Scientist: How does the starting design, a nanobody against a Bacillota HTH tetR-type domain-containing protein, sit on its target?

Target: MKAQNANHSSAKTRKLIKAAFAKMLSEKRTMDDITVTELVKRADINRGTFYIHYDDIYAVAEDYENELIDRFFDDTKLLSSKSPEAFIDSMFDYIRKNDESYKLLCRSNDILSPAQKLISIASSKLIEICYKDPVLRHRKFLELDINVFIEGLVCEYVKYCRGISAVTPEILYEYTKTWSKGFKTKPVEDEKPGVITAQTL

Starting nanobody: EVQLVESGGGLVQAGGSLRLSCAASGSNFISIRSRWYRQAPGKQRELVASISFTGRTDYVDSVKGRFTISRDNAENTLYLQMNSLKPEDTAVYYCWDKSLLGDGEEYWGQGTQVTVSS

Folding the sequences together gives this model.
């Protein structure tokens, strides 16, 4: 396969533009201060070349966000995860590797579309993993529990990235690990909880 | 089991158009990247076009502006719209897909012949 050699010049130009965009966003702290004129100067391209690829700065941000989401699928550990625990570990490794990129994007006005795409794919993969488990696949509200939890997790991560919450990715990881233990240990409906608790304590 | 089936190939005159389709068999197939490859007689198989999960596209230079890759996720169908066809585009065209589900498995179609006469 010679797939990498196809379209080198176009892909190379987009990569240069996105690299310059990321650096300028880090320096300026807001997309409103990033101009096409300065961006093309930094990327060492002309203005006409920029407009071949993008309509404006927000289109660059969208492509950068989409590339970051697409990287989620390039991680073979994520795709080959066989347990909820392994998937959670791989998901947080992805977050750690890309934390600075996400923090930069959270300073932009609209990161909800990338977050919604990531929620959708992470939930779908975790649901598949759980359906292969002989105990978890019978859990009442399995898909709803996963969807609600992933949405809440991403929301808390976005708050952290924006500086609104003191809940760090480390705290979220420990919370998620605790949640997954309770999620995996399904209650047995044969006994009433109060009766067991009174007898065993 | 996932199978990819190409269709839409055939004989066309130079300057003409064809639309290739690649349907994934079975429900619940979730594509995370799709590609079209082609192989002319006596040549290596080459990438023609790629589309990511988020819809980002790339093309080999020789088809850029003439070919358009797209995907219909509701129908699990990948498309290649080929316009302004040239005799150099004559090849067997293969679809390729990588699935979210499973272990990141890659799937190949059996190929469809495209022949462009001068």
């Amino acid at each position: 396969m010679k797939a990498q050699n196809a379209n080198h010049s176009s892909a190379k130009t987009r990569k240069l533009i996105k690299a310059a965009f990321a650096k300028m966003l880090s320096e300026k702290r807001t997309m409103d201060d990033i101009t096409v004129t300065e961006l093309v100067k930094r990327a060492d391209i002309n203005r006409g070349t920029f407009y071949i690829h993008y309509d404006d700065i927000y289109a660059v941000a969208e492509d950068y966000e989409n590339e970051l989401i697409d990287r989620f699928f390039d991680d073979t550990k994520l795709l080959s995860s066989k347990s909820p625990e392994a998937f959670i570990d791989s998901m947080f490794d992805y977050i750690r590797k890309n934390d600075e990129s996400y923090k930069l994007l959270c300073r932009s006005n609209d990161i909800l579309s990338p977050a919604q795409k990531l929620i959708s794919i992470a939930s779908s993969k975790l649901i598949e993993i759980c359906y292969k488990d002989p105990v978890l696949r019978h859990r009442k509200f399995l898909e709803l529990d996963i969807n609600v939890f992933i949405e809440g997790l991403v929301c808390e991560y976005v708050k952290y990235c924006r500086g609104i919450s003191a809940v760090t990715p480390e705290i979220l990881y420990e919370y998620t690990k605790t949640w997954s233990k309770g999620f995996k240990t399904k209650p047995v409906e044969d006994e009433k909880p109060g009766v067991i608790t009174a007898q065993t304590l | 089991e996932v199978q990819l089936v190409e269709s839409g190939g055939g004989l066309v005159q130079a300057g003409g158009s064809l639309r290739l389709s690649c349907a994934a068999s079975g429900s619940n197939f979730i594509s995370i990247r799709s590609r079209w490859y082609r192989q002319a007689p006596g040549k290596q198989r080459e990438l023609v076009a790629s589309i990511s999960f988020t819809g980002r596209t790339d093309y080999v230079d020789s088809v850029k502006g003439r070919f358009t890759i797209s995907r219909d996720n509701a129908e699990n169908t990948l498309y290649l719209q080929m316009n302004s066809l040239k005799p150099e585009d004559t090849a067997v065209y293969y679809c390729w897909d990588k699935s979210l589900l499973g272990d990141g498995e890659e799937y190949w179609g059996q190929g469809t012949q495209v022949t462009v006469s001068s």

Colleague: All structures and outcomes here are computed predictions, not measurements. Numbering runs sequentially along each chain, without an antibody scheme. The nanobody's Ile32 in CDR1, Phe53 in CDR2 and Leu100 in CDR3 gather around target Phe73. In CDR2, Ser52 and Thr54 hydrogen-bond to target Asp70, and Arg56 forms salt bridges with target Asp63 and Asp70. The CDR3 backbone hydrogen-bonds to target Lys125 and Glu128.

Scientist: What does I32L+F53T do?

Colleague: It underperforms the start in silico, with no reliable pose. Ile32 lay against target Phe73 and Leu79, and Phe53 against target Phe73 and Ile121. Small, polar threonine may cover that greasy patch poorly.

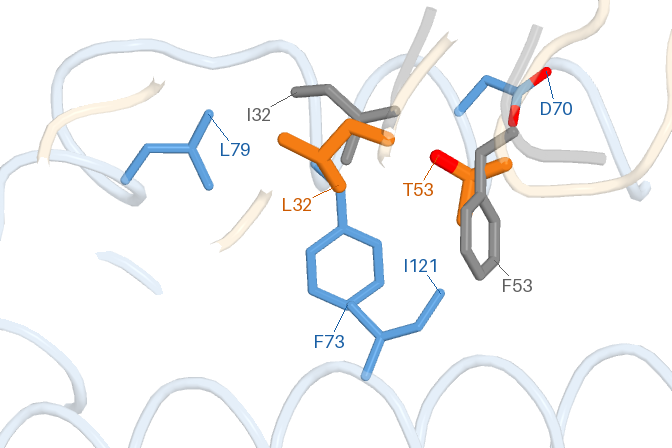
I32L+F53T near target Phe73, Leu79 and Ile121, with old side chains gray, new ones orange and target residues blue. The close-ups each come from a single predicted structure, whose polar contacts are dashed; the discussion ignores those that don't recur across predictions.

Scientist: And I32K+T54R?

Colleague: The calculation strongly disfavors it, and the pose is again uncertain. Lysine brings charge to a hydrophobic contact, while bulky arginine replaces a threonine fitted against target Asn66, Ile69 and Asp70. Either could be responsible.

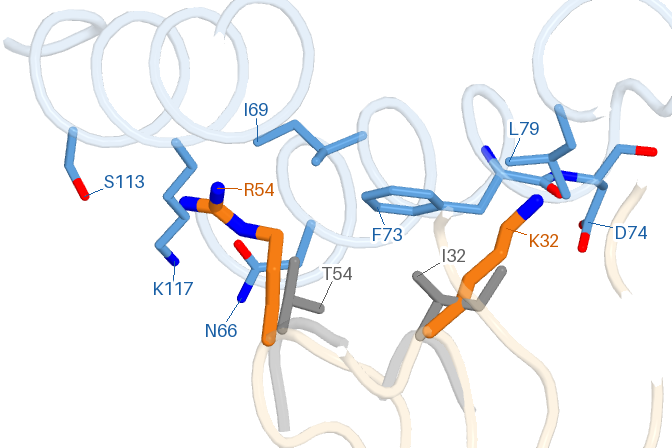
I32K+T54R laid onto the earlier pose, near target Asn66, Ile69, Phe73 and Leu79.

Scientist: What about I32L+R35L?

Colleague: It comes out level with the start, which remains the current lead. Leu32 keeps the contacts with target Phe73 and Leu79, so leucine seems tolerated. CDR1 position 35 has no lasting contact before or after.

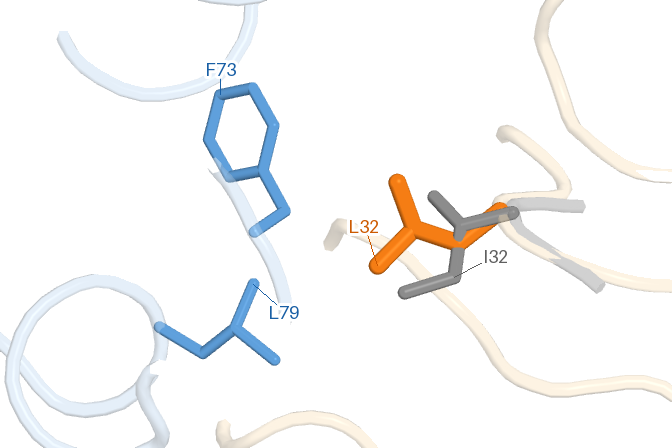
I32L beside target Phe73 and Leu79.

Scientist: How does L101F+G102D fare in CDR3?

Colleague: It outperforms the start in silico and becomes the current lead. Phe101 touches target Ser124 as well as Glu128, which leucine already reached. Asp102 loses glycine's backbone bond to target Lys125, keeps the one to Glu128 and adds a salt bridge with Lys132. Broader packing and the charge pair may outweigh its nearness to acidic Glu128.

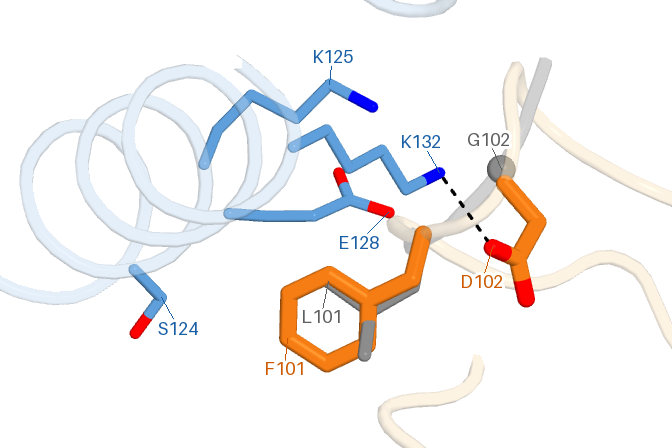
L101F+G102D with target Ser124, Lys125, Glu128 and Lys132.

Scientist: What happens on adding F53L+D58E in CDR2?

Colleague: This design is favored by the calculation and takes over as the current lead. Leu53 gives up the ring's contact with target Ile69 but retains Phe73 and Ile121. Glu58 grazes target Gln4, where aspartate had no stable partner, and framework Asp61 now meets target Asn7. Leucine may fit more easily, though the changes cannot be separated.

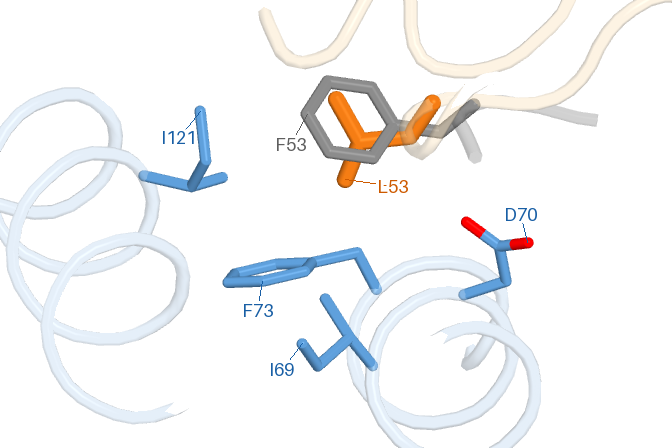
F53L among target Ile69, Asp70, Phe73 and Ile121.

Scientist: And D103F+E105K in CDR3?

Colleague: It outperforms the current lead in silico, so both changes carry forward. Phe103 trades aspartate's salt bridge with target Lys82 for packing against that residue, while still touching Ser80. The ring may suit lysine's hydrocarbon stem. Position 105 stays clear of the target. Elsewhere, the nanobody's Ile32 reaches target Asp74, and its Leu53 backbone bonds to target Asp70.

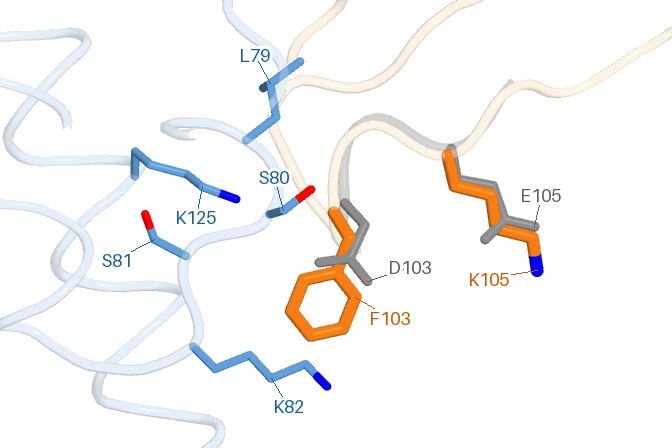
D103F+E105K with target Leu79, Ser80 and Lys82.

Scientist: What comes of T54R+K98E?

Colleague: It underperforms badly in silico, yielding no dependable pose. Thr54's close fit and hydrogen bonds to target Asp70 are again at stake. In CDR3, Lys98 formed a salt bridge with target Asp74, which glutamate would probably repel.

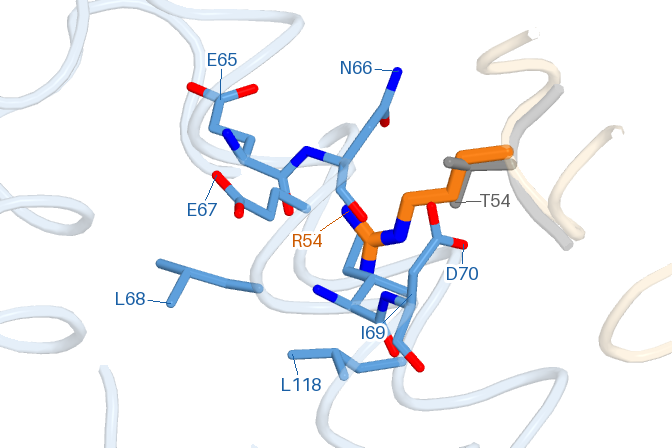
T54R laid onto the earlier pose, near target Asn66, Ile69 and Asp70.

Scientist: How about F101Q+F103N?

Colleague: The calculation heavily disfavors it. Gln101 only brushes target Glu128, and Asn103 skims the target loop around Ser80. These polar amides apparently cannot replace the rings' broad surfaces. The nanobody's Ile32 also loses target Asp74, and Leu53 its bond to target Asp70.

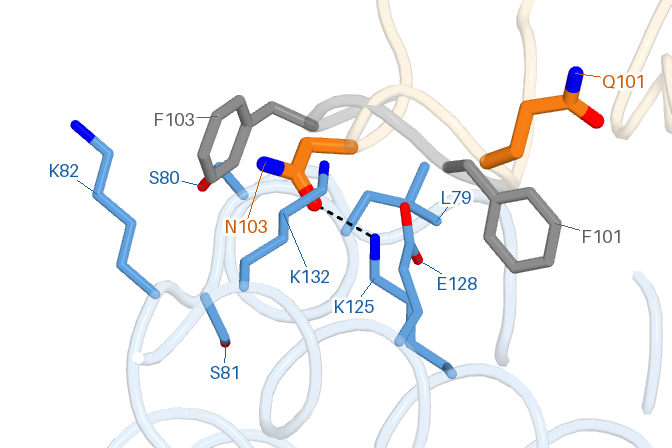
F101Q+F103N near target Ser80, Lys82 and Glu128.

Scientist: What does R56L+Y59F do in CDR2?

Colleague: It is disfavored against the current lead in the calculation. Leu56 still rests on target Asn66 and Glu67 and removes a positive charge near Lys18, but forfeits the salt bridges to Asp63 and Asp70. Tyr59 lay against target Asn5 and bonded backbone to backbone with Ala6, whereas Phe59 merely grazes Asn7. Both losses could matter.

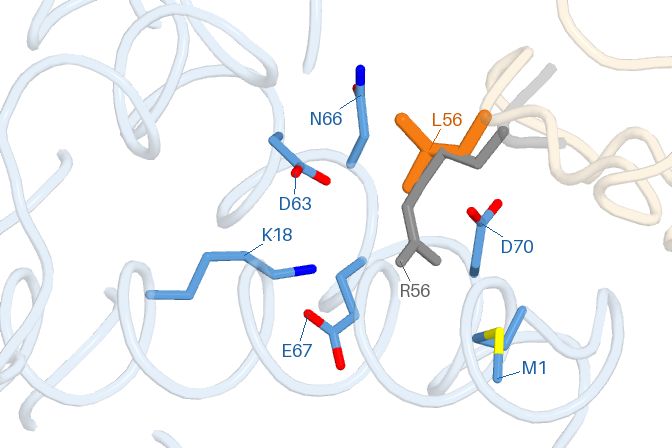
R56L with target Lys18, Asp63, Asn66, Glu67 and Asp70.

Scientist: And I30L+L100A?

Colleague: That design underperforms by a wide margin in silico. In CDR1, Leu30 gains contact with target Ile121, where isoleucine only brushed Ser124. Ala100 keeps the backbone bond to target Lys125 but loses leucine's packing on Phe73, Ile121 and Lys125, probably leaving a gap in the hydrophobic center.

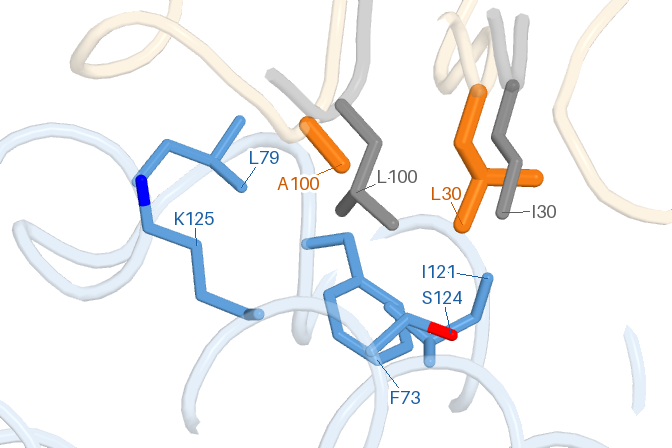
I30L+L100A near target Phe73, Ile121, Ser124 and Lys125.

Scientist: Where does L53F+F103G land?

Colleague: It underperforms the current lead in silico. Phe53 adds contact with target Lys117 but lacks the backbone bond to Asp70. Gly103 has no side chain to lay against target Ser80 and Lys82, and the nanobody's Lys98 loses its salt bridge with target Asp74. Either change may contribute.

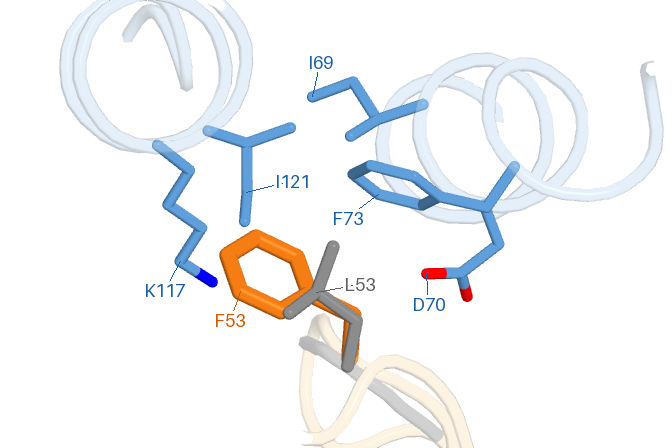
L53F among target Asp70, Phe73, Lys117 and Ile121.

Scientist: What about I32L+R33A in CDR1?

Colleague: The calculation disfavors it. Leu32 holds target Phe73 and Leu79 but misses Asp74, and Ala33 cannot make arginine's salt bridge to that aspartate. Since I32L seemed tolerated earlier, the missing charge is the likelier cause, though the background differs.

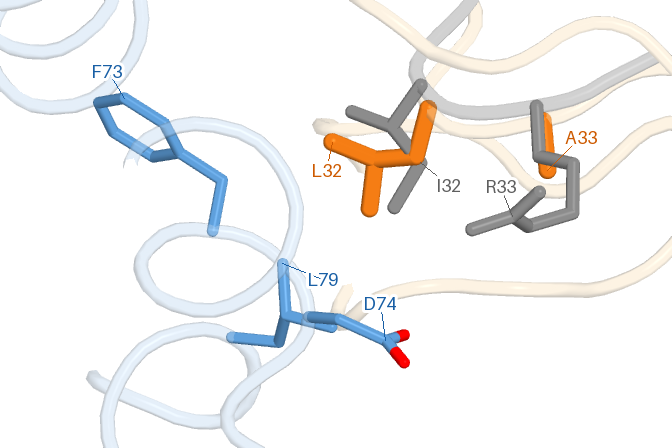
I32L+R33A beside target Phe73, Asp74 and Leu79.

Scientist: How does L100V+G104D do in CDR3?

Colleague: In silico it underperforms severely, and the pose moves. Val100 keeps target Ile121 and Lys125 but no longer reaches Phe73. Asp104 hydrogen-bonds to target Ser80, where glycine just grazed Leu79. Valine may be too short, or replacing flexible glycine may distort the loop.

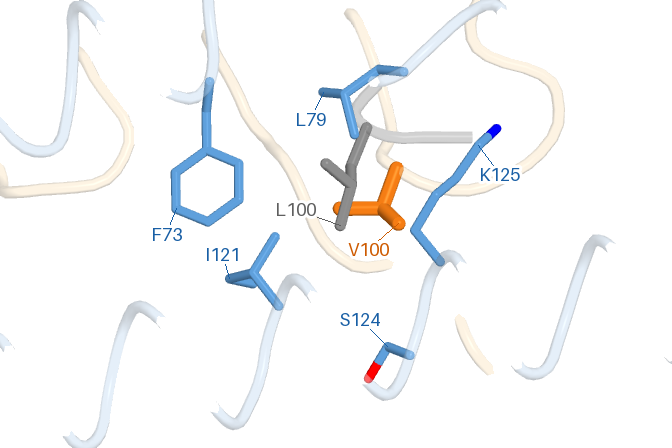
L100V with target Phe73, Ile121 and Lys125.

Scientist: And L53F+E58K?

Colleague: It is strongly disfavored by the calculation. Phe53 keeps target Phe73 and Ile121, again without the backbone bond to Asp70. Glu58 only brushed target Ala6, and Lys58 finds no regular partner. These modest differences do not explain so large a drop.

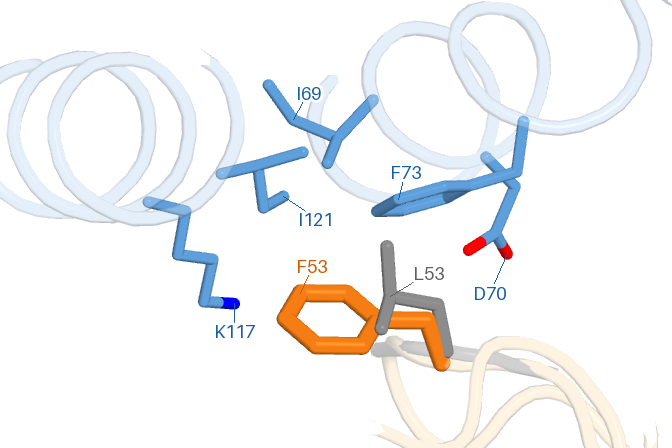
L53F near target Asp70, Phe73 and Ile121.

Scientist: What does Y59W+F101W give?

Colleague: It underperforms sharply in silico. Trp59 only skims target Gln4 and Ala6, losing tyrosine's packing and backbone bond, and framework Lys64 leaves target Asn5. Trp101 keeps target Glu128 but loses Ser124. The larger rings may fit poorly at either site.

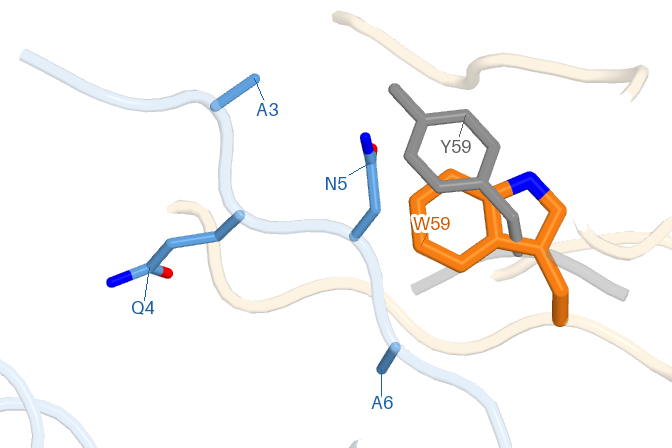
Y59W beside target Gln4, Asn5 and Ala6.

Scientist: Which design is best overall?

Colleague: The one carrying F53L+D58E+L101F+G102D+D103F+E105K. It far outperforms the start in silico, with a confidently predicted interface.

Its sequence: EVQLVESGGGLVQAGGSLRLSCAASGSNFISIRSRWYRQAPGKQRELVASISLTGRTEYVDSVKGRFTISRDNAENTLYLQMNSLKPEDTAVYYCWDKSLFDFGKEYWGQGTQVTVSS

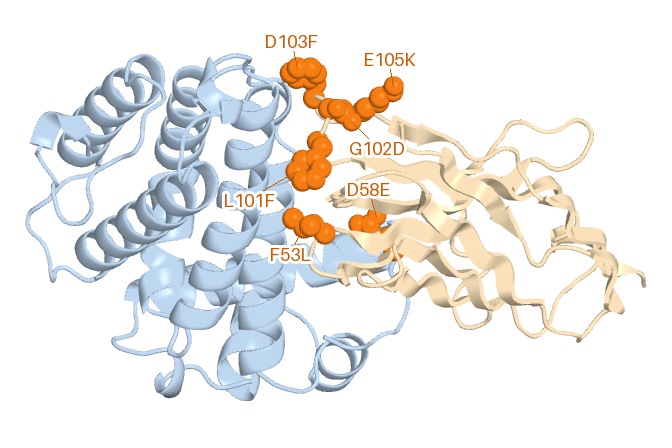
The whole final complex, with the target pale blue, the nanobody pale orange and side chains that differ from the start as orange spheres.

Scientist: So what does this target want from a binder?

Colleague: The predictions favor a hydrophobic center, with the nanobody's Ile32, Leu53 and Leu100 covering target Phe73, Leu79 and Ile121. Around it, they favor partners for the target's acids: Ser52 and compact Thr54 at Asp70, Arg56 at Asp63 and Asp70, and Arg33 and Lys98 at Asp74. In CDR3, they favor Phe101 against target Ser124 and Glu128, Asp102 near target Lys132, and Phe103 against target Ser80 and Lys82. The nanobody's Tyr59, Asp61 and Lys64 engage the target's N-terminal stretch.

Changes came in pairs, so each preference is an inference. Still, the predictions argue against shortening Leu100, putting charge at 32 or arginine at 54, removing the positive charges facing the target's acids, replacing Tyr59, or swapping the CDR3 phenylalanines for polar residues, glycine or tryptophan.